A tryptophan in a loop, just ahead of a β-strand, is the landmark of this site on a BLUF domain-containing protein from an unclassified Roseibium. The site also takes in that strand, the loop after it, a helix bearing charged side chains and the end of the chain shown.

The target sequence, possibly one domain of the full protein, is: MTSLVYASHANNIDERKISDILEKARANNAKLDVSGVLLFNSAYFLQCLEGSRESVNELYQKILNDDRHSAPLILDYRSISERDYSQWSMGYIGESVRFENEVLRFSNSRRFQPYQMAGDGARAFLKAVASSCA

The starting design is a 77-residue minibinder: LEKLKKGQARVRIIVFYKNGKKKIYYKIISLKDANETFFKLRRELYEKVKRPDIKRIKLRIKDDDGKILDVVRIDSQ

Predicted starting complex, target first:
């Protein structure tokens, strides 16, 4: 089983576009038994995907071709034996969520700069924020 | 709680008050209209959190399989 964490720059994202992204992601996730969470803040996306190696790789190829964001960067890609998001289809954490303390726990400052985070730090950050919102 | 039918979701809203108390509300919605329902509900909660006695509002949506679809946490200013 595989877990992928990546960051990207959002392109002109609004609530309607977020809803369209989530609708498609949830349909694909149900088909492929993928779980995860999508965070959007400060014009960045940060996402975790969990599933089979084949399913995660297929979804990431679709993500690379999606024009609603740019500069996708893999922060962490690892084998896992247990899911962190097994109770999630594709969770969403939007801009209303304040997480400056979580950012400081896992990075060098309170600024949310996902491209600057270590891969294990970005993974732990997502898990901490998702847990606090659940 | 009422059991969900296929194509339904359950919304849970938790209102945390500055005095340490909390209230929990549940609502059933249709997944068919989920995007529009979600936008409307988020806007209502953004206005509600402006009340001076409210500290935080949490929203969670689960589908009929018990999977989490959305979470929101709105903190007061």
């Amino acid at each position: 089983m595989t877990s992928l964490v990546y960051a990207s720059h959002a392109n002109n994202i609004d609530e309607r576009k977020i809803s369209d992204i989530l609708e498609k992601a949830r349909a694909n996730n149900a088909k492929l038994d993928v779980s995860g969470v999508l965070l959007f803040n400060s014009a960045y996306f940060l996402q975790c995907l969990e599933g089979s190696r084949e399913s995660v790789n297929e979804l990431y190829q679709k993500i690379l071709n999606d024009d609603r964001h740019s500069a996708p960067l893999i922060l962490d890609y690892r084998s896992i034996s247990e899911r962190d998001y097994s109770q999630w289809s594709m969770g969403y954490i939007g801009e209303s969520v304040r997480f400056e303390n979580e950012v400081l726990r896992f990075s060098n400052s309170r600024r949310f700069q996902p491209y600057q985070m270590a891969g294990d730090g970005a993974r732990a950050f997502l898990k901490a924020v998702a847990s606090s919102c659940a | 709680l009422e059991k969900l039918k296929k194509g339904q979701a359950r919304v849970r809203i938790i209102v945390f008050y500055k005095n340490g108390k909390k209230k929990i509300y549940y609502k059933i919605i249709s997944l068919k209209d989920a995007n529009e329902t979600f936008f409307k509900l988020r806007r209502e909660l953004y206005e509600k959190v402006k009340r001076p006695d409210i500290k935080r509002i949490k929203l969670r949506i689960k589908d009929d399989d018990g999977k989490i679809l959305d979470v929101v946490r709105i903190d007061s200013q």

All structures and outcomes here are computed, so experiments might tell a different story.

At the start, the binder's fourth strand pairs its backbone with target Gln87, Ser89 and Tyr92 and lays side chains against target Trp88, while its first helix rests on target Glu15 and Ser19. Mutations are always in the binder, and each variant is built on and compared with the baseline, the best design up to that point.

The predicted outcome of p.Lys58Ser with p.Leu69Glu is a large loss in engagement of the target. Binder Lys58, on the third strand, hydrogen-bonds to the backbone of target Ser132 and Ala134, while Leu69, on the fourth, lies against target Arg26. The variant cannot be placed reliably. Serine may lack the reach, and glutamate may replace nonpolar packing poorly despite its complementary charge.

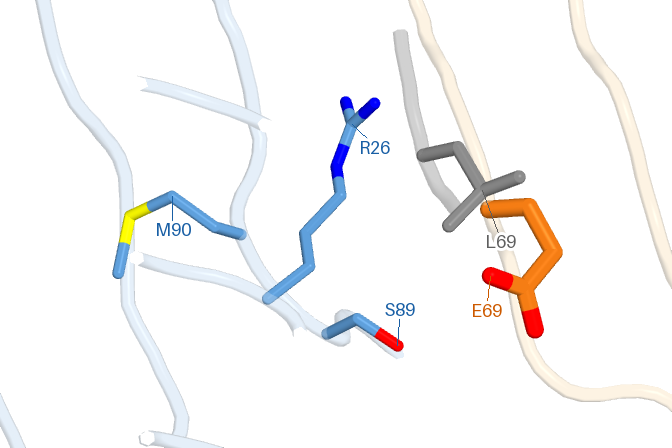
Binder mutation p.Leu69Glu is shown with the old side chain in gray, the new one in orange, and target Arg26, Ser89 and Met90 in blue. Dashes in these pictures mark polar contacts in a single prediction; the text counts only contacts that most of the models share.

Combining p.Leu69Phe with p.Arg73His likely disfavors complex formation. Besides changing the side chain against target Arg26, this removes binder Arg73, which touches target Val97 and hydrogen-bonds to Ser132 and the Arg98 backbone. No dependable pose emerges. Histidine is shorter and mostly uncharged, so it may miss those partners, but the pair does not isolate either mutation.

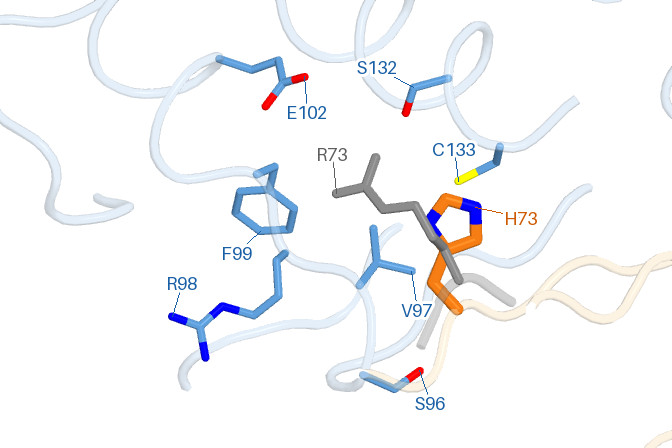
Binder mutation p.Arg73His is shown near target Val97, Arg98, Glu102 and Ser132.

Applied to this binder, p.Phe39Tyr and p.Asp75Glu are predicted to be about neutral for binding. On the binder's helix, Phe39 touches target Glu15 and Ser19, whereas tyrosine keeps only Glu15. The longer glutamate at binder position 75 settles against target Arg98, which aspartate only grazes. Elsewhere, hydrogen bonds from binder Lys67 and Gln77 disappear. Gains and losses may cancel, and the baseline stays.

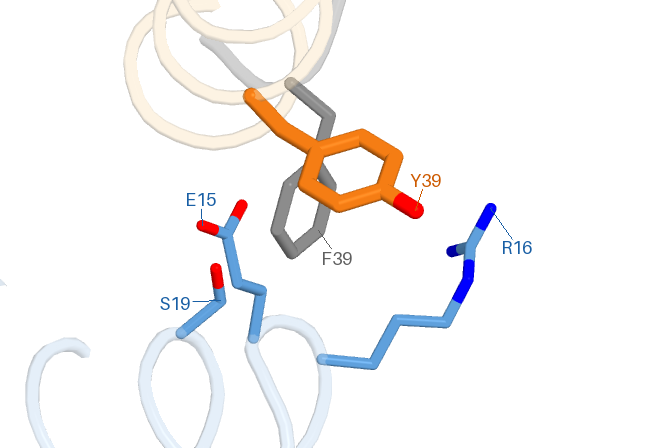
Binder mutation p.Phe39Tyr is shown with target Glu15, Arg16 and Ser19.

In a word, the prediction for p.Val72Gln with p.Arg73Tyr is worse, and by a wide margin. Binder Val72 only brushes target Ser96, so the loss of arginine's hydrogen bonds next door is the more obvious suspect. Glutamine also favors a strand less than valine does, however, and there is no trustworthy pose to inspect.

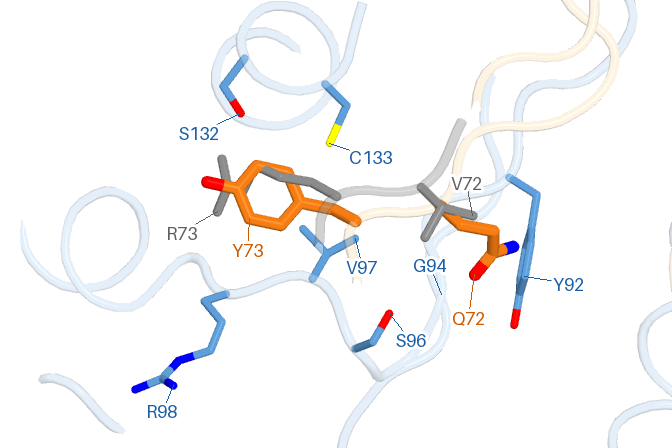
Binder mutations p.Val72Gln and p.Arg73Tyr are shown with target Gly94, Ser96, Arg98 and Ser132.

The variant with p.Ile68Leu and p.Arg73Lys is expected to lose affinity. Binder Ile68 pairs its backbone with target Gln87 and Ser89 and leans on Trp88. Both substitutions look conservative, yet the binder's placement becomes uncertain. Lysine keeps the charge at position 73 but may not reproduce the branched hydrogen bonding of arginine.

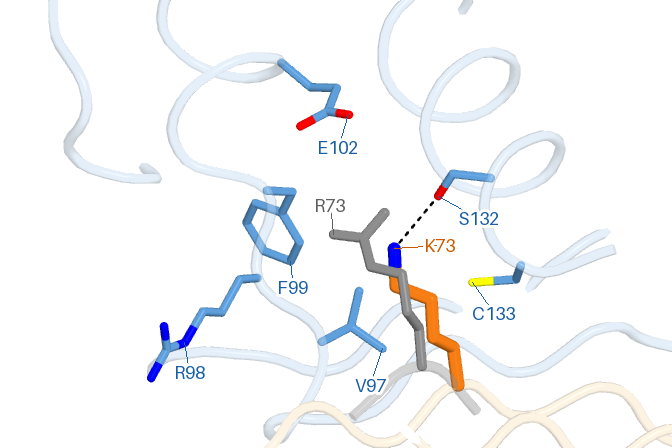
Binder mutation p.Arg73Lys is shown among target Val97, Arg98, Glu102 and Ser132.

Together, p.Lys58Ile and p.Leu69Phe are predicted to make a far tighter binder than the baseline. Binder Ile58 trades lysine's hydrogen bonds for packing against target Cys133. Binder Phe69 keeps leucine's packing and backbone hydrogen bond with target Arg26 and adds a backbone pairing with target Tyr92. Elsewhere, binder Arg12, Asn35 and Phe38 gain contacts with target Ala134, Arg26 and Gly94 respectively, while some packing against target Ser19, Ser96 and Val97 goes.

An aromatic ring suits arginine's flat charged group and may seat the strand better, though neither mutation is tested alone. The earlier setback involving Phe69 now seems more likely due to its histidine partner. Both mutations enter the baseline.

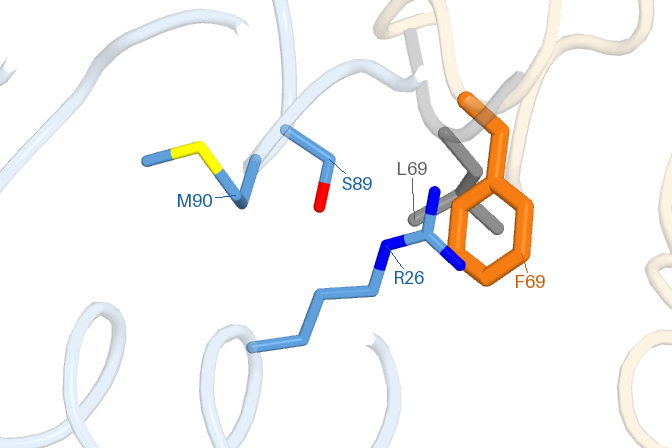
Binder mutation p.Leu69Phe is shown with target Arg26, Ser89 and Met90.

For p.Ile68Phe with p.Val72Ala, the computed outcome is a large loss of engagement. In this baseline, binder Ile68 sits against target Trp88, and binder Val72 covers target Gly94. The variant has no reliable pose. A ring may crowd the tryptophan, while alanine may be too small to cover a glycine, which offers no side chain of its own.

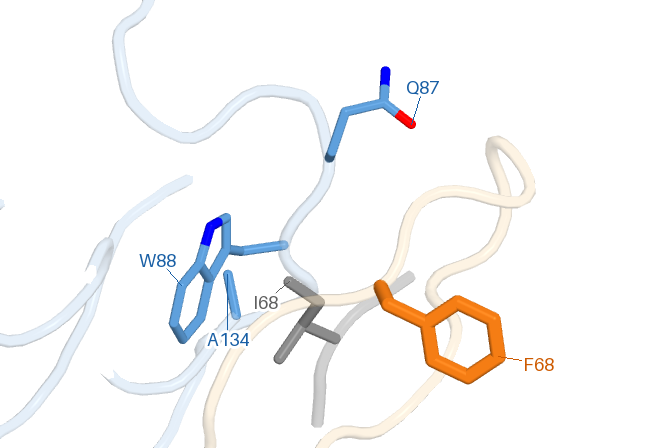
Binder mutation p.Ile68Phe is laid onto the earlier design's pose beside target Gln87, Trp88 and Ala134.

Pairing p.Asn35Thr with p.Lys67Ala is predicted to disfavor complex formation strongly. Binder position 35 gives up its hydrogen bond to target Arg26 and touches Ser19 instead. Alanine at binder position 67 still meets target Trp88 and Ser89 but no longer reaches Gln87. Binder Arg42 exchanges packing against target Glu95 for a salt bridge with Glu15, which apparently does not compensate.

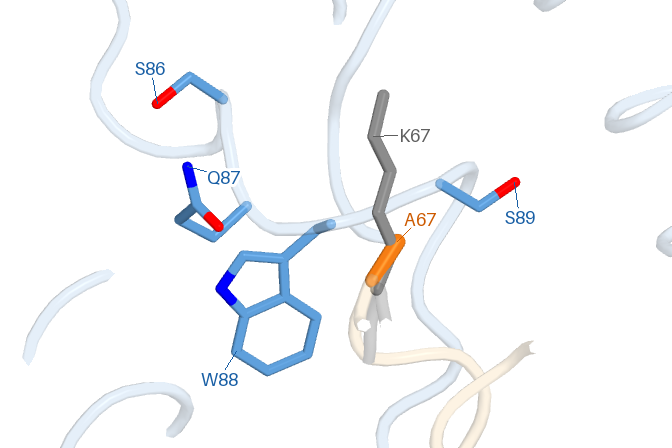
Binder mutation p.Lys67Ala is shown along target Ser86, Gln87, Trp88 and Ser89.

In this binder, p.Val72Asn and p.Arg73Gln are predicted to be highly detrimental to binding. Baseline Arg73 now forms a salt bridge with target Glu102 as well as a hydrogen bond to Ser132. Neutral glutamine cannot supply that charge, and asparagine puts a polar group where valine covers target Gly94. Either could explain why no convincing complex is found.

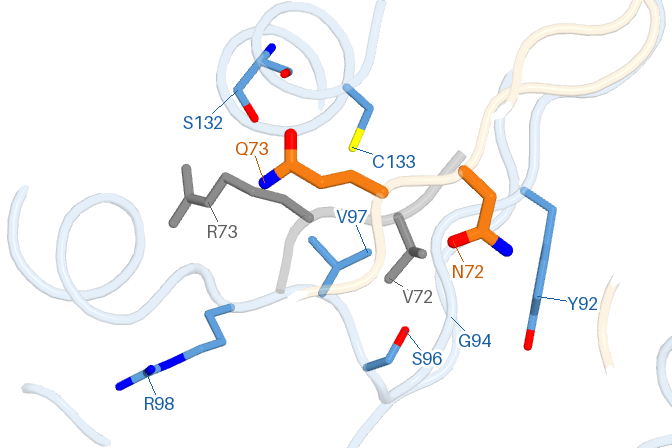
Binder mutations p.Val72Asn and p.Arg73Gln are shown with target Gly94, Ser96, Arg98 and Ser132.

Summed up briefly, p.Ile68Leu with p.Phe69Leu is modelled as much worse. The original residues face target Trp88 and Arg26, and both take part in the backbone pairing. With the variant's placement uncertain, the cause could be altered branching beside the tryptophan or loss of the ring beside the arginine.

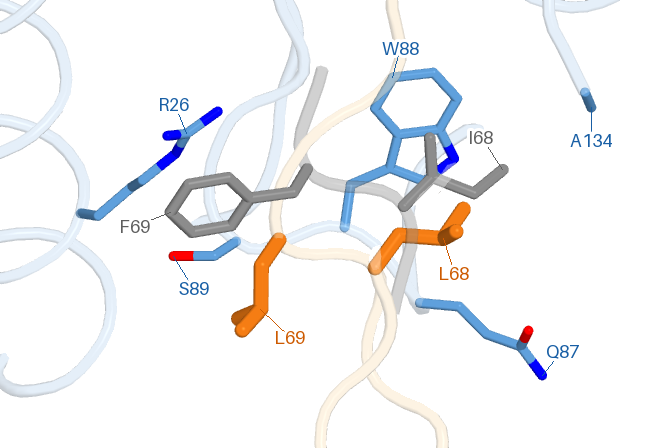
Binder mutations p.Ile68Leu and p.Phe69Leu are shown with target Arg26, Gln87, Trp88 and Ser89.

The variant carrying p.Arg42Met and p.Ile68Leu is expected to keep roughly the baseline's affinity. Binder Arg42 touches target Glu95 and hydrogen-bonds to its backbone, whereas methionine rests on Gly94. Binder Leu68 preserves the backbone pairing and the contact with target Trp88, and also reaches Ala134. Leucine thus seems tolerable here, shifting suspicion to its earlier partners at positions 73 and 69. Neither mutation is carried forward.

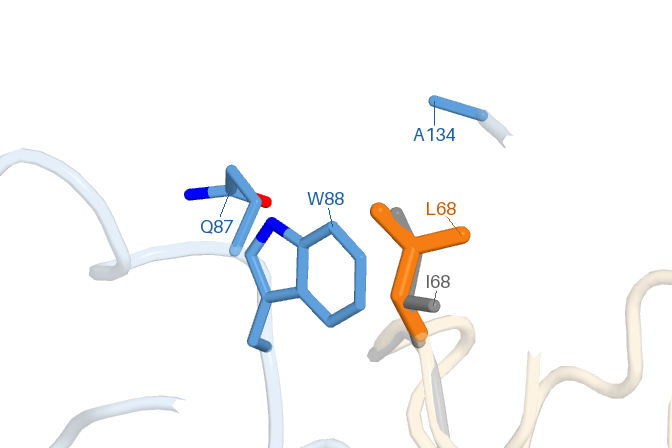
Binder mutation p.Ile68Leu is shown beside target Gln87, Trp88 and Ala134.

With p.Arg42Lys and p.Phe69Leu, the binder is predicted to be far looser than the baseline. The changes affect contacts with target Glu95 and Arg26, and no clear pose results. Since binder position 42 appears to accept methionine, removal of the Phe69 ring is the likelier cause, although lysine could carry its own cost.

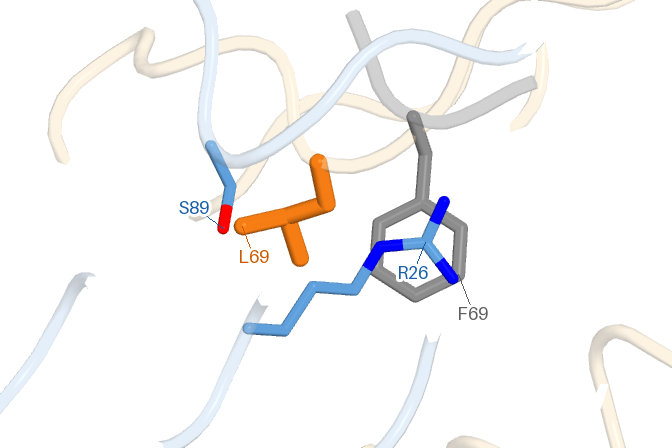
Binder mutation p.Phe69Leu is shown with target Arg26 and Ser89.

The modelled outcome of p.Arg60Glu with p.Phe69Leu is a large loss in target engagement. Binder Arg60, on the third strand, only skims target Cys133 and Ala134, and the variant's pose is too uncertain to show what charge reversal does. Leucine at position 69 has now fared badly with three different partners, which points toward the ring without isolating it.

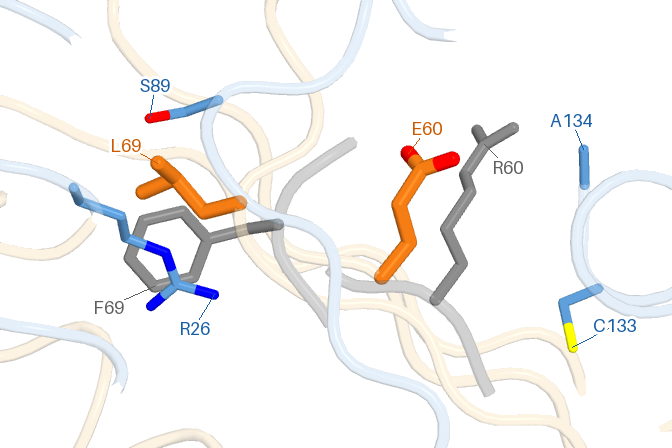
Binder mutations p.Arg60Glu and p.Phe69Leu are shown with target Arg26, Ser89, Cys133 and Ala134.

Introducing p.Arg43His and p.Asp63His likely disfavors complex formation. Binder Arg43 makes a salt bridge from the helix to target Glu15, while binder Asp63 scarcely meets target Ser89. Neither histidine holds a lasting contact. Binder Asn35 and Phe38 also let go of target Arg26 and Gly94, despite gains along the binder's strands, suggesting that the salt bridge helps position the helix.

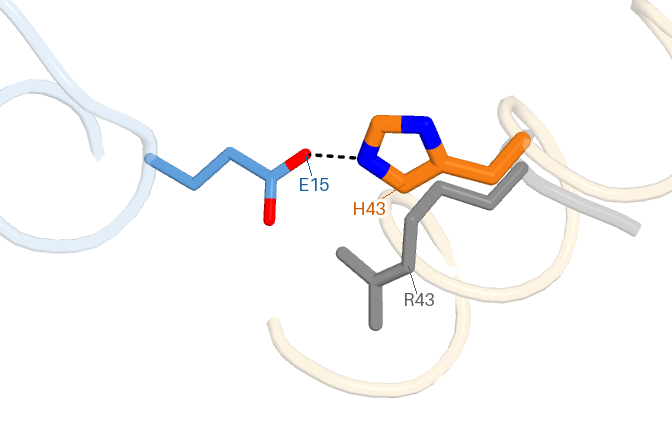
Binder mutation p.Arg43His is shown with target Glu15.

The variant combining p.Ile58Lys and p.Asp70Asn is expected to gain affinity. Restored binder Lys58 recovers its hydrogen bonds to the backbone of target Ser132 and Ala134 while keeping the contact with Cys133. Binder Asn70 replaces a salt bridge to target Arg26 with a hydrogen bond and stays against Tyr92. Binder Asn35 and Arg73 gain some packing, and Ile74 loses some. Lysine may help by offering both a nonpolar stem and a polar tip, and a neutral amide may be cheaper to bury than a carboxylate. The pair becomes the baseline, with the credit undivided.

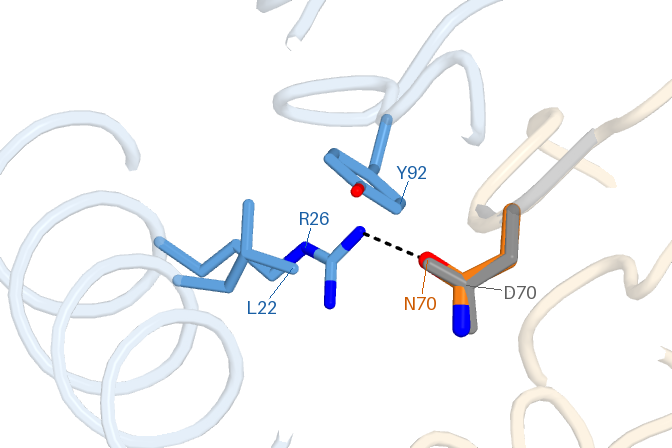
Binder mutation p.Asp70Asn is shown with target Leu22, Arg26 and Tyr92.

The one-word prediction for p.Arg12Leu with p.Lys58Val is worse. Binder Arg12, on the first strand, hydrogen-bonds to the backbone of target Ala134, whereas leucine finds no stable partner. Binder Val58 retains only the packing against target Cys133. Binder Arg60 picks up nearby hydrogen bonds, but Arg73 and Asp75 lose contacts with target Arg98. This end of the target seems to prefer long hydrogen-bond donors, and the baseline stays.

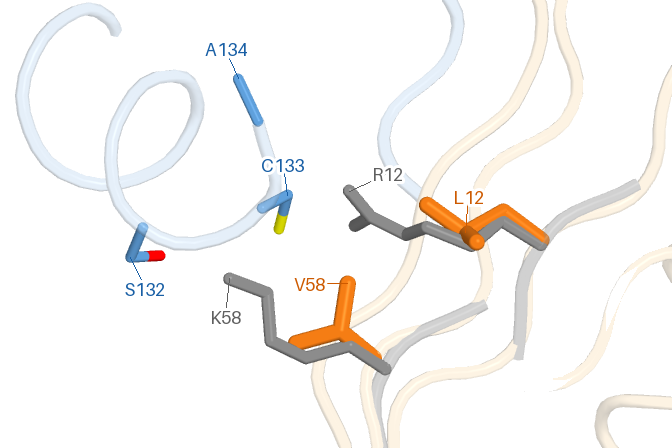
Binder mutations p.Arg12Leu and p.Lys58Val are shown with target Ser132, Cys133 and Ala134.

The best design overall carries p.Leu69Phe and p.Asp70Asn, with position 58 back at its original lysine. It is predicted to bind far better than the start, and its interface is modelled with confidence.

Its sequence is: LEKLKKGQARVRIIVFYKNGKKKIYYKIISLKDANETFFKLRRELYEKVKRPDIKRIKLRIKDDDGKIFNVVRIDSQ

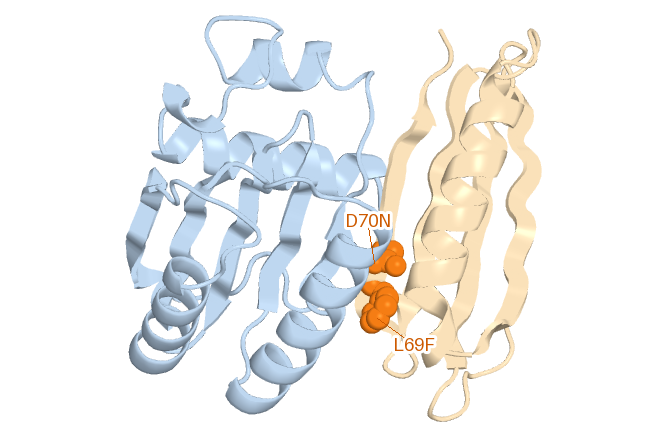
The whole final complex is shown with the target in pale blue, the binder in pale orange and side chains that differ from the start as orange spheres.

The predictions favor a binder strand whose positions 68, 69 and 71 pair with the target backbone between Gln87 and Gly94. Side-chain preferences are inferences, since every variant changes two residues. Along that strand, the favored binder has Lys67 and isoleucine or leucine at 68 against target Trp88, Phe69 and Asn70 at target Arg26, Val72 over target Gly94, and Arg73 reaching target Glu102 and Ser132. On the binder's helix, the predictions favor Asn35 toward target Arg26 and Arg43 toward target Glu15, with some latitude at 39 and 42. Long donors at binder positions 12 and 58 suit the target's terminal backbone, although isoleucine at 58 is workable alongside Phe69.

The changes to avoid, on these predictions, are replacing binder Arg73, even with lysine, and giving up the ring at 69. Caution also applies to an aromatic residue at 68, a small or polar one at 72, and trimming the side chains that reach target Glu15 and Gln87.